# Mutating an antibody Fv against a RelE/ParE family toxin

The target is a type II toxin-antitoxin system RelE/ParE family toxin from Streptomycetaceae, or possibly one domain of it.

Target sequence: MSGRAYRVQFSNVARATVAALPADVRSRFDTGIKKLAADPYGAGSKPIKEPDYRQALVGGCITSYYVSTTVEIVSVTRVQGPP

Starting Fv, with heavy (HC) and light (LC) chains each numbered sequentially: VH: QVQLPESGPRLVKPSETLSLTCSVSGESISRRRVAWTWIRQHPGKGLEWIGNIYYTGYTNYSPSLKTRLTISIDTSKNQFYLRLNSATAADTAVYYCARETPLGVDDFRHGYAIDVWGQGTTVTVSS VL: DIVMTQSPLSLPVTPGEPASISCRSSQSPWNLNGIIDLDWYLQKPGQSPQLLIYLDSNRFSGVPDRFSGSGSGTYFTLKISRVEAEDVGVYYCMQSSRSRDTFGQGTKVEIK

This is the structural model for those sequences.
């Protein structure tokens, strides 16, 4: 059985954005990113430019990420806080 | 070495469908992260991006052609295709197939560029 | 879509002299990775285009170091430090930062 949840890594820019989120948004983001890691191609995930570059709402944040299926890694490239 | 020969009829009558094939050799068309791309060039004019397709069948189309345009892929034949309905003289051009691939240093620091071009095929739309 | 506008459209040059081509975008071509995804291509007479510069400033394999790219915001420049006869042709900028790519109109470089 292959891995159940992908490992998540963040770009420096994405990490800084997450660190700056208000506490309530940060809490929802932390919960949502675990769900994303368990199902990176799941409902609510849409391809941007290519099938393995995705965008989804994670705790209300627009989150862009690349999925590396061979090594089971989600690489979060950008996070944009709620509108 | 990847090569992208274009093929198909060189003369198309107005109102008929312009249809081209790109035969990919030297790699699998099912390769992830590669956009298989159509570009055209009208006589004496510049390059116009038409659209692309990925291994899953996911496409992006130029807005000006979208209503007449279909790009499709057949992974078993290692080919992708261009169909442009309701051809007019304005569709007379050299048509290129091309490979757009990620270039950069790592998963976070990359973009996309066209690193392989076909030789081009001239399609004339005339009565 | 992002509109790419090149200047000049025609550039007569003397061999050995520098040349500069500019490209303006209607929006900054930042991609999802926060990088400017702006490329330069050369189409020599009778040939298919070939990639020269990717990601604003990176030379593609085999491209001579007399070619350099730079830019910021919405304004980008390709420079040739000393033009050689083999550099004639039409130069195109292209943005690849969104789902749909767009080319500039081209700049024809020819020996005067």
């Amino acid at each position: 059985m292959s891995g159940r949840a992908y490992r998540v890594q963040f770009s420096n820019v994405a990490r800084a954005t997450v660190a700056a989120l208000p506490a309530d948004v940060r809490s929802r983001f932390d919960t949502g990113i675990k769900k994303l890691a368990a199902d990176p191609y799941g409902a609510g995930s849409k391809p941007i430019k290519e099938p393995d570059y995705r965008q989804a709402l994670v705790g209300g944040c627009i989150t862009s990420y690349y999925v590396s299926t061979t090594v089971e890694i989600v690489s979060v490239t950008r996070v944009q806080g709620p509108p | 070495q990847v090569q992208l020969p274009e093929s198909g009829p060189r003369l198309v009558k107005p109102s008929e469908t312009l249809s081209l094939t790109c035969s990919v050799s030297g790699e699998s068309i099912s390769r992830r992260r590669v956009a298989w791309t159509w570009i055209r060039q009208h006589p004496g004019k510049g390059l116009e991006w038409i659209g692309n397709i990925y291994y899953t069948g996911y496409t992006n189309y130029s807005p000006s052609l979208k209503t007449r345009l279909t790009i499709s892929i057949d992974t078993s034949k290692n080919q992708f295709y261009l169909r442009l309905n309701s051809a007019t003289a304005a569709d007379t051009a050299v048509y290129y197939c091309a490979r757009e691939t990620p270039l950069g240093v790592d998963d976070f620091r990359h973009g996309y560029a066209i690193d392989v071009w076909g030789q081009g095929t001239t399609v004339t739309v005339s009565s | 879509d992002i509109v790419m506008t090149q200047s000049p459209l025609s550039l007569p040059v003397t061999p050995g002299e520098p040349a500069s081509i500019s490209c303006r975008s209607s929006q900054s071509p930042w991609n999802l990775n926060g990088i400017i995804d702006l490329d330069w291509y050369l189409q020599k007479p009778g040939q298919s285009p070939q990639l020269l510069i990717y990601l604003d400033s990176n030379r593609f394999s085999g491209v001579p170091d007399r070619f350099s790219g730079s830019g910021s915001g919405t304004y980008f420049t390709l420079k040739i430090s000393r033009v050689e006869a083999e550099d004639v042709g039409v130069y195109y900028c292209m943005q690849s930062s969104r789902s749909r790519d767009t080319f500039g109109q081209g700049t024809k470089v020819e020996i005067k």

All structures and outcomes here are computed, with changes in binding judged by a prediction's score rather than by experiment.

1. The first trial applies HC Y58F/E100Y/F108L to the starting design. Y58, in CDR-H2, rests on target P47. In CDR-H3, E100 forms a salt bridge with target K49, and F108 lies against target Q9, F10, S11, S75 and V76. The variant ranks worse, and the prediction cannot place it reliably on the toxin. It gives up a hydroxyl, a negative charge and an aromatic ring at once, so the cost cannot be assigned to any one mutation.

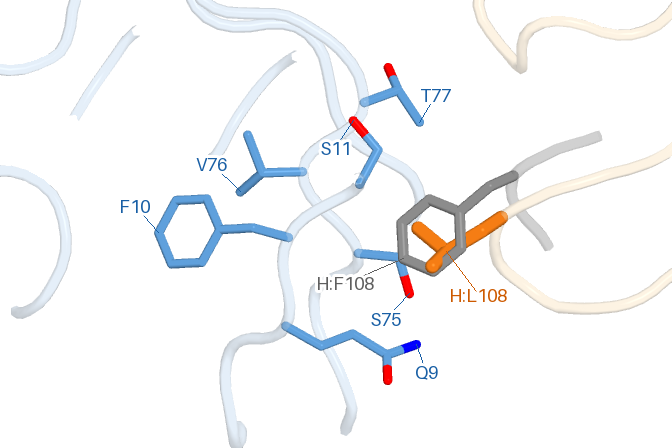
HC F108L beside target Q9, F10, S11 and S75 to T77, with the old side chain gray, the new one orange and target residues blue. Here and below, any dashes link polar atoms that lie close in one sampled model; the text follows the consensus of the predictions, so the two can differ.

2. Next comes HC R32G/R33T/Y54W. The CDR-H1 arginines form salt bridges, R32 with target D52 and R33 with target E50, and R33 also leans on target Y66. Y54, in CDR-H2, covers target K49, E50 and P51 and hydrogen-bonds to the K49 backbone. By the score, this design is inferior to the start. Its position on the target is uncertain. Removing two positive charges opposite an acidic loop is a plausible cause, though the mutations are not separated.

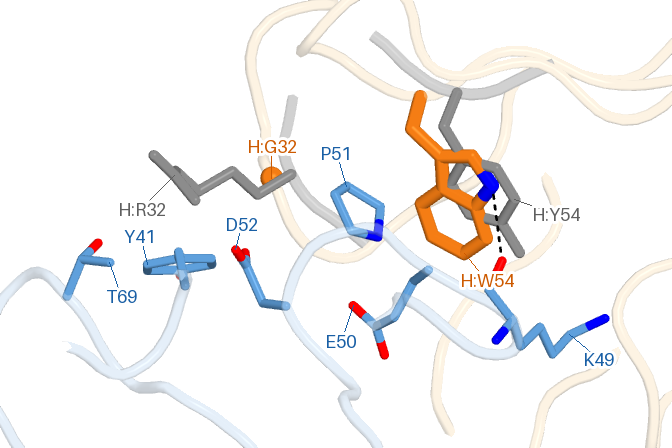
HC Y54W and R32G with target Y41, K49 to D52 and T69.

3. HC F108I changes only the CDR-H3 ring that lies on target Q9, F10, S11, S75 and V76, a mostly strand-built surface. The design ranks about level with the start, which remains the running best. Isoleucine keeps these contacts except for V76. Meanwhile, HC D107 meets target S11 and hydrogen-bonds to the target N12 backbone, and HC R109 reaches target T77. A branched hydrophobic side chain appears adequate here, perhaps because its neighbors make up for the smaller surface.

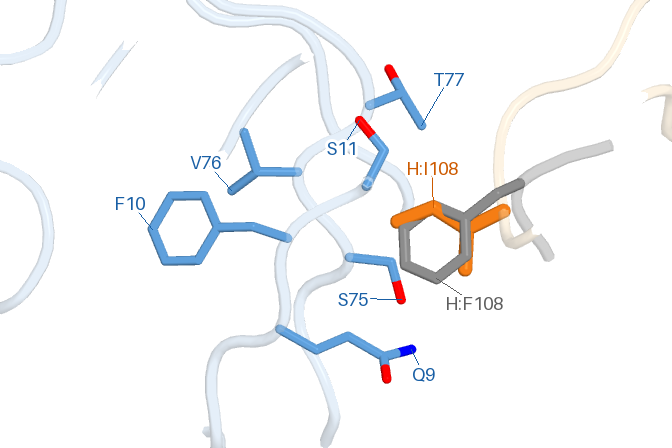
HC F108I with target Q9, F10, S11 and S75 to T77.

4. This trial combines HC R33Y/Y112W with LC R98E. HC R33 pairs with target E50 and touches target Y66. HC Y112, in CDR-H3, lies along target K49 and E50 and hydrogen-bonds to E50, while LC R98, in CDR-L3, makes a backbone hydrogen bond with K49. The combination ranks far worse, and no dependable binding arrangement emerges. Target E50 stands to lose both a charged partner and a hydroxyl, which may matter, although the LC charge reversal could also contribute.

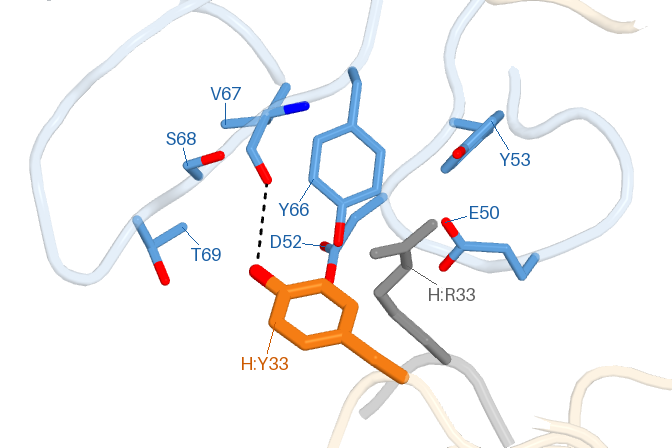
HC R33Y with target E50, D52, Y53 and Y66 to T69.

5. HC R32F, made alone, puts a phenyl ring in place of the CDR-H1 arginine that pairs with target D52. The result is inferior to the start, and the model leaves the docking unresolved. Phenylalanine offers an exposed carboxylate neither a charge nor a hydrogen bond, so the missing salt bridge is the likely reason. The same loss could help explain trial 2.

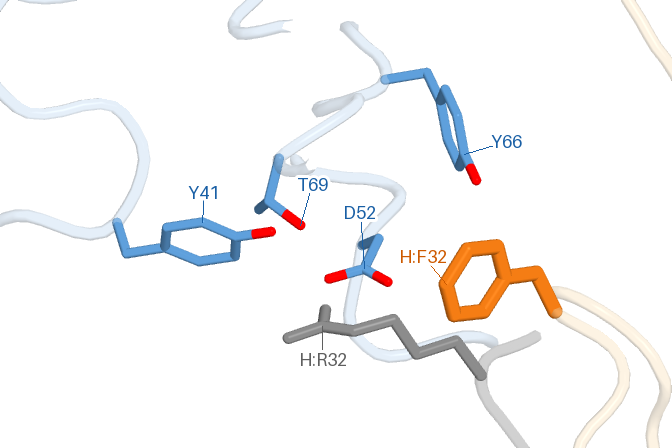
HC R32F with target Y41, D52, Y66 and T69.

6. HC Y54N/Y55L/Y58M replaces three CDR-H2 tyrosines. Y54 covers target K49 to P51, Y55 touches target P51 and hydrogen-bonds to target D52, and Y58 sits on target P47. This variant ranks far below the start, with no trustworthy placement. Aromatic faces stack well against proline rings and the aliphatic parts of long side chains. Removing all three probably strips this target loop of much of its cover, though their individual shares are unknown.

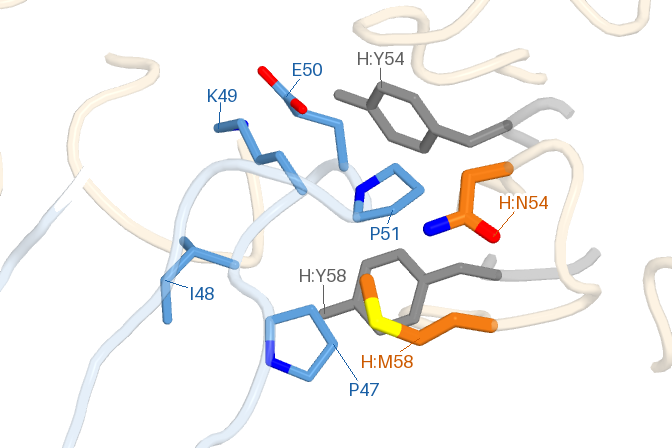
HC Y58M and Y54N with target P47 to P51.

7. HC R33Y now appears by itself, replacing the arginine that bridges to target E50 and lies against target Y66. It is far inferior by the score, and the complex is again poorly defined. Tyrosine could in principle pack on Y66, but it cannot balance the charge of E50, and its rigid ring may fit badly. This mutation alone would be enough to account for the large drop in trial 4, leaving the other two from that trial unjudged.

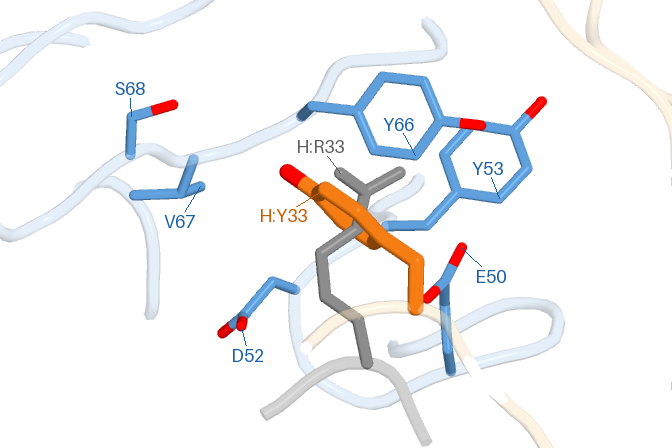
HC R33Y with target E50, D52, Y53 and Y66 to S68.

8. Here HC F108G/H110A is joined by LC N33L. HC F108 occupies the surface around target F10 and V76, HC H110 has no persistent partner, and LC N33, in CDR-L1, hydrogen-bonds to target Y53. The design ranks far worse than the start. It cannot be positioned with any certainty. Unlike the isoleucine of trial 3, glycine leaves nothing to cover the strands and may loosen CDR-H3. Leucine also lacks the amide that bonded to Y53, so several causes are possible.

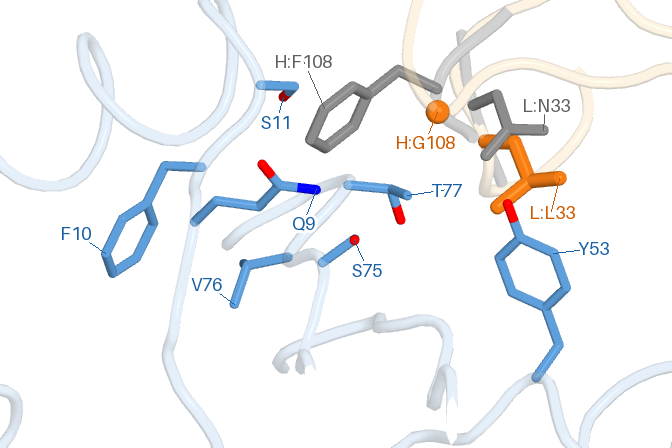
HC F108G and LC N33L, overlaid on the earlier design's pose, with target Q9, F10, S11, Y53 and S75 to T77.

9. HC Y54R exchanges the CDR-H2 ring that spans target K49, E50 and P51 and bonds to the K49 backbone. Relative to the start, the outcome is far inferior, and the model settles on no convincing complex. Although arginine might pair with E50, it would also bring positive charge close to K49. The position seems to need a broad aromatic face more than another charge.

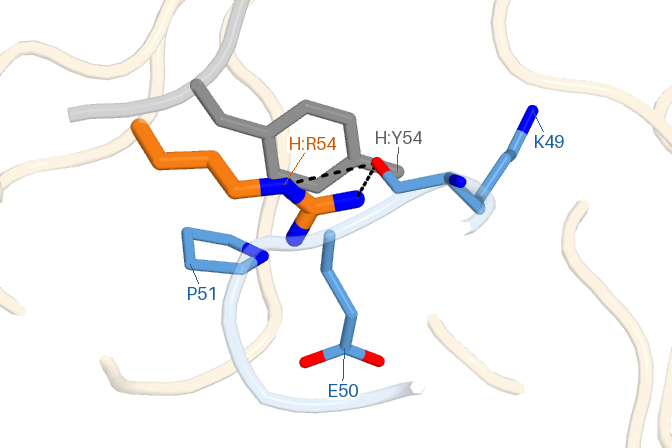
HC Y54R with target K49, E50 and P51.

10. The mutations are HC Y54W/T56N/H110F. In CDR-H2, Y54 lies across target K49 to P51 and T56 touches P51, while H110 in CDR-H3 makes no lasting contact. The variant ranks better and becomes the running best. W54 preserves the packing and the hydrogen bond to the K49 backbone, and N56 stays against P51. F110 now meets target Y53, and HC Y55 adds packing on target D52. More aromatic surface may explain the gain, but no mutation is isolated. Tryptophan is tolerated at HC 54, which points further toward the lost arginines in trial 2.

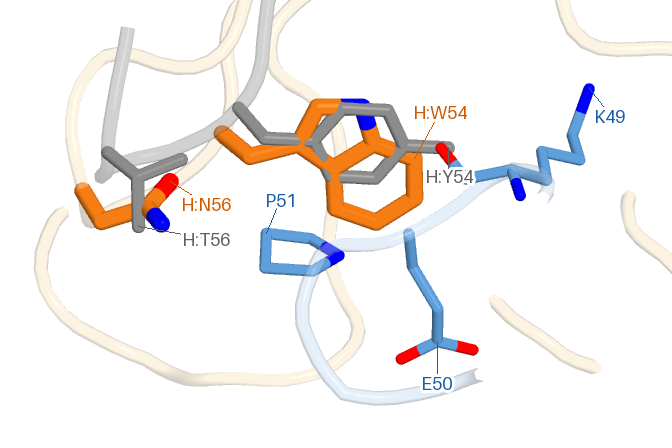
HC Y54W and T56N with target K49, E50 and P51.

11. LC R100P is added to the trial 10 design, at a CDR-L3 position with no regular contact with the toxin. By the score it is superior, and it is carried forward. The proline makes no steady contact either, but the interface shifts. HC Y58 gains packing on target K49 and E50, and HC N60 hydrogen-bonds to the K49 backbone. Lost are the HC E100 salt bridge and LC R98 backbone bond to K49, along with HC Y55 packing on target D52. The effect is presumably indirect: proline may restrain CDR-L3, or removing a positive charge may make the site more welcoming to K49.

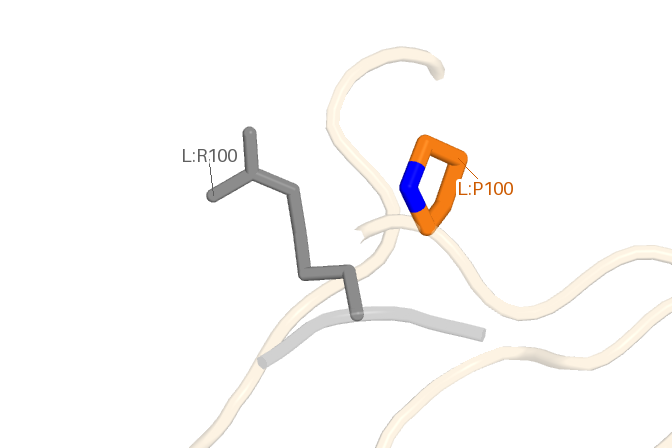
Close-up of LC R100P, with no target residue near enough to draw.

12. HC N60D converts the CDR-H2 amide that hydrogen-bonds to the target K49 backbone into a carboxylate. It ranks worse than the running best. D60 has no stable partner on the target, HC Y58 leaves target K49 and E50, and HC F108 loses target Q9. The HC E100 salt bridge to K49 returns and HC R33 packs on E50, without making up the difference. An acid may look suitable near a lysine, but the original bond is to the backbone and probably needs the hydrogen-bond donor that aspartate lacks.

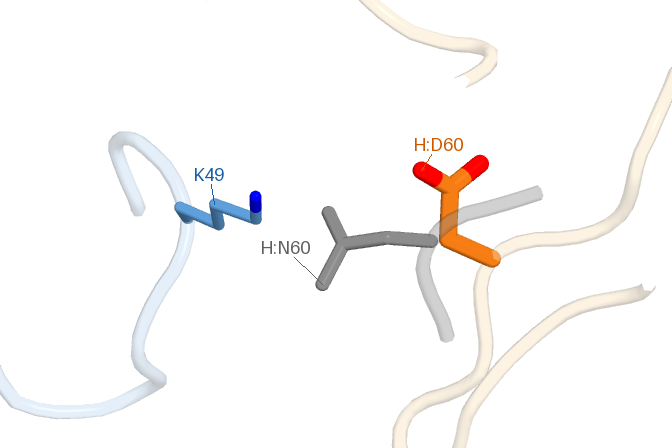
HC N60D with target K49.

13. HC A35G removes a methyl group from a CDR-H1 residue that has no sustained contact with the target. This design ranks above the trial 11 design and takes over as the running best. Glycine likewise stays clear of the toxin, and no contacts change elsewhere, so they do not explain the gain. Extra room or backbone freedom within the antibody is one possibility.

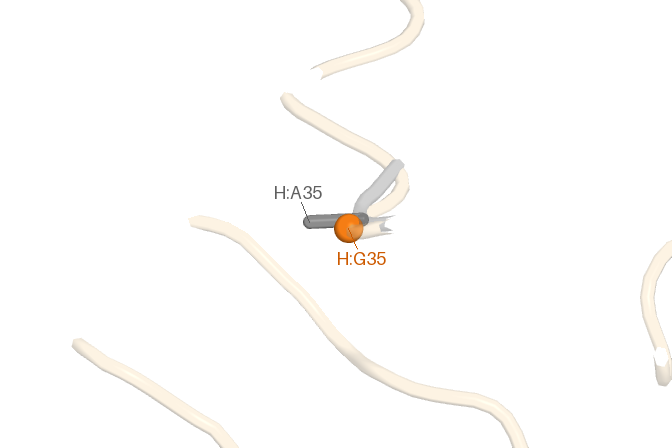
Close-up of HC A35G, with no target residue near enough to draw.

14. HC Y55W enlarges a CDR-H2 ring that, in the running best, lies against target P51 and D52 and hydrogen-bonds to D52. The variant proves inferior by the score. Tryptophan only grazes those residues, and the hydrogen bond is gone. New contacts form elsewhere: HC R33 packs on target E50, the HC D107 backbone bonds to target Y66, and LC N33 bonds to target T77. They do not compensate, which suggests that tyrosine's shape and hydroxyl suit this position, even though neighboring HC 54 accepts tryptophan.

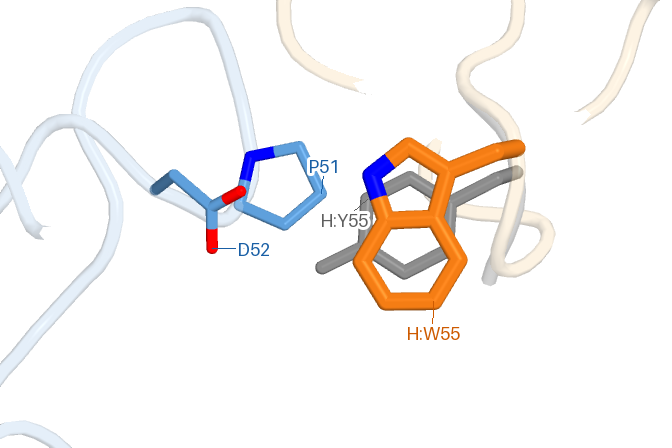
HC Y55W with target P51 and D52.

15. HC Y112R replaces the CDR-H3 tyrosine that runs alongside target K49 and E50 and hydrogen-bonds to E50. The design ranks below the running best. R112 forms a salt bridge with E50, but HC R33 loses its own, and the packing from position 112 disappears. HC W54 also parts from target K49 and HC F110 from target Y53, while HC R32 picks up target T69. The new arginine appears to compete for an acid that already has a partner, at the expense of aromatic packing.

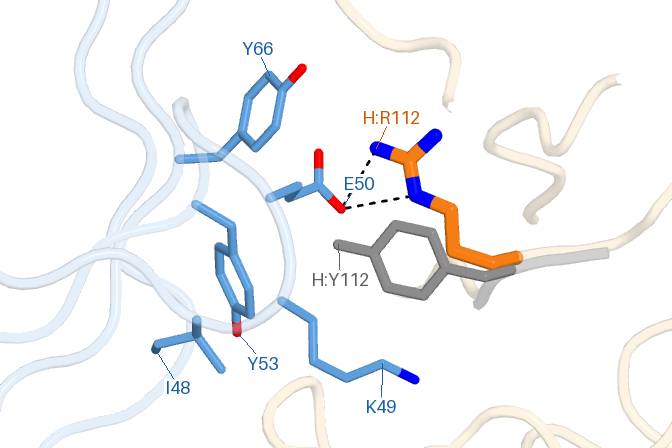
HC Y112R with target I48, K49, E50, Y53 and Y66.

The best design overall is that of trial 13, carrying HC A35G/Y54W/T56N/H110F and LC R100P. It ranks far better than the start, and its interface is predicted with confidence.

Final sequence: VH: QVQLPESGPRLVKPSETLSLTCSVSGESISRRRVGWTWIRQHPGKGLEWIGNIWYNGYTNYSPSLKTRLTISIDTSKNQFYLRLNSATAADTAVYYCARETPLGVDDFRFGYAIDVWGQGTTVTVSS VL: DIVMTQSPLSLPVTPGEPASISCRSSQSPWNLNGIIDLDWYLQKPGQSPQLLIYLDSNRFSGVPDRFSGSGSGTYFTLKISRVEAEDVGVYYCMQSSRSPDTFGQGTKVEIK

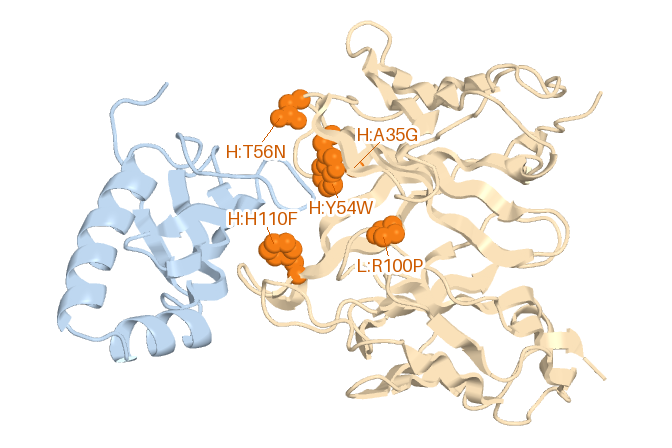
The whole final complex, with the target pale blue, the binder pale orange and side chains that differ from the start as orange spheres.

The predictions favor a binder that surrounds the target loop from P47 to D52. They favor arginines at HC 32 and 33, facing target D52 and E50, with aromatic cover from tryptophan or tyrosine at HC 54 and tyrosines at HC 55, 58 and 112. Target K49 is held by a salt bridge from LC D101 and by hydrogen bonds involving HC W54, HC N60 and LC S96, with an amide preferred to an acid at HC 60. Beyond this loop, phenylalanine or isoleucine at HC 108 suits the surface around target F10 and S75, and HC F110 packs on target Y53 and Y66, although its own contribution is untested. Away from direct contact, glycine at HC 35 and proline at LC 100 are favored. The changes to avoid, by these predictions, are aromatic rings in place of the arginines at HC 32 or 33, arginine in place of the rings at HC 54 or 112, tryptophan at HC 55, and removal of the CDR-H2 aromatics as a group.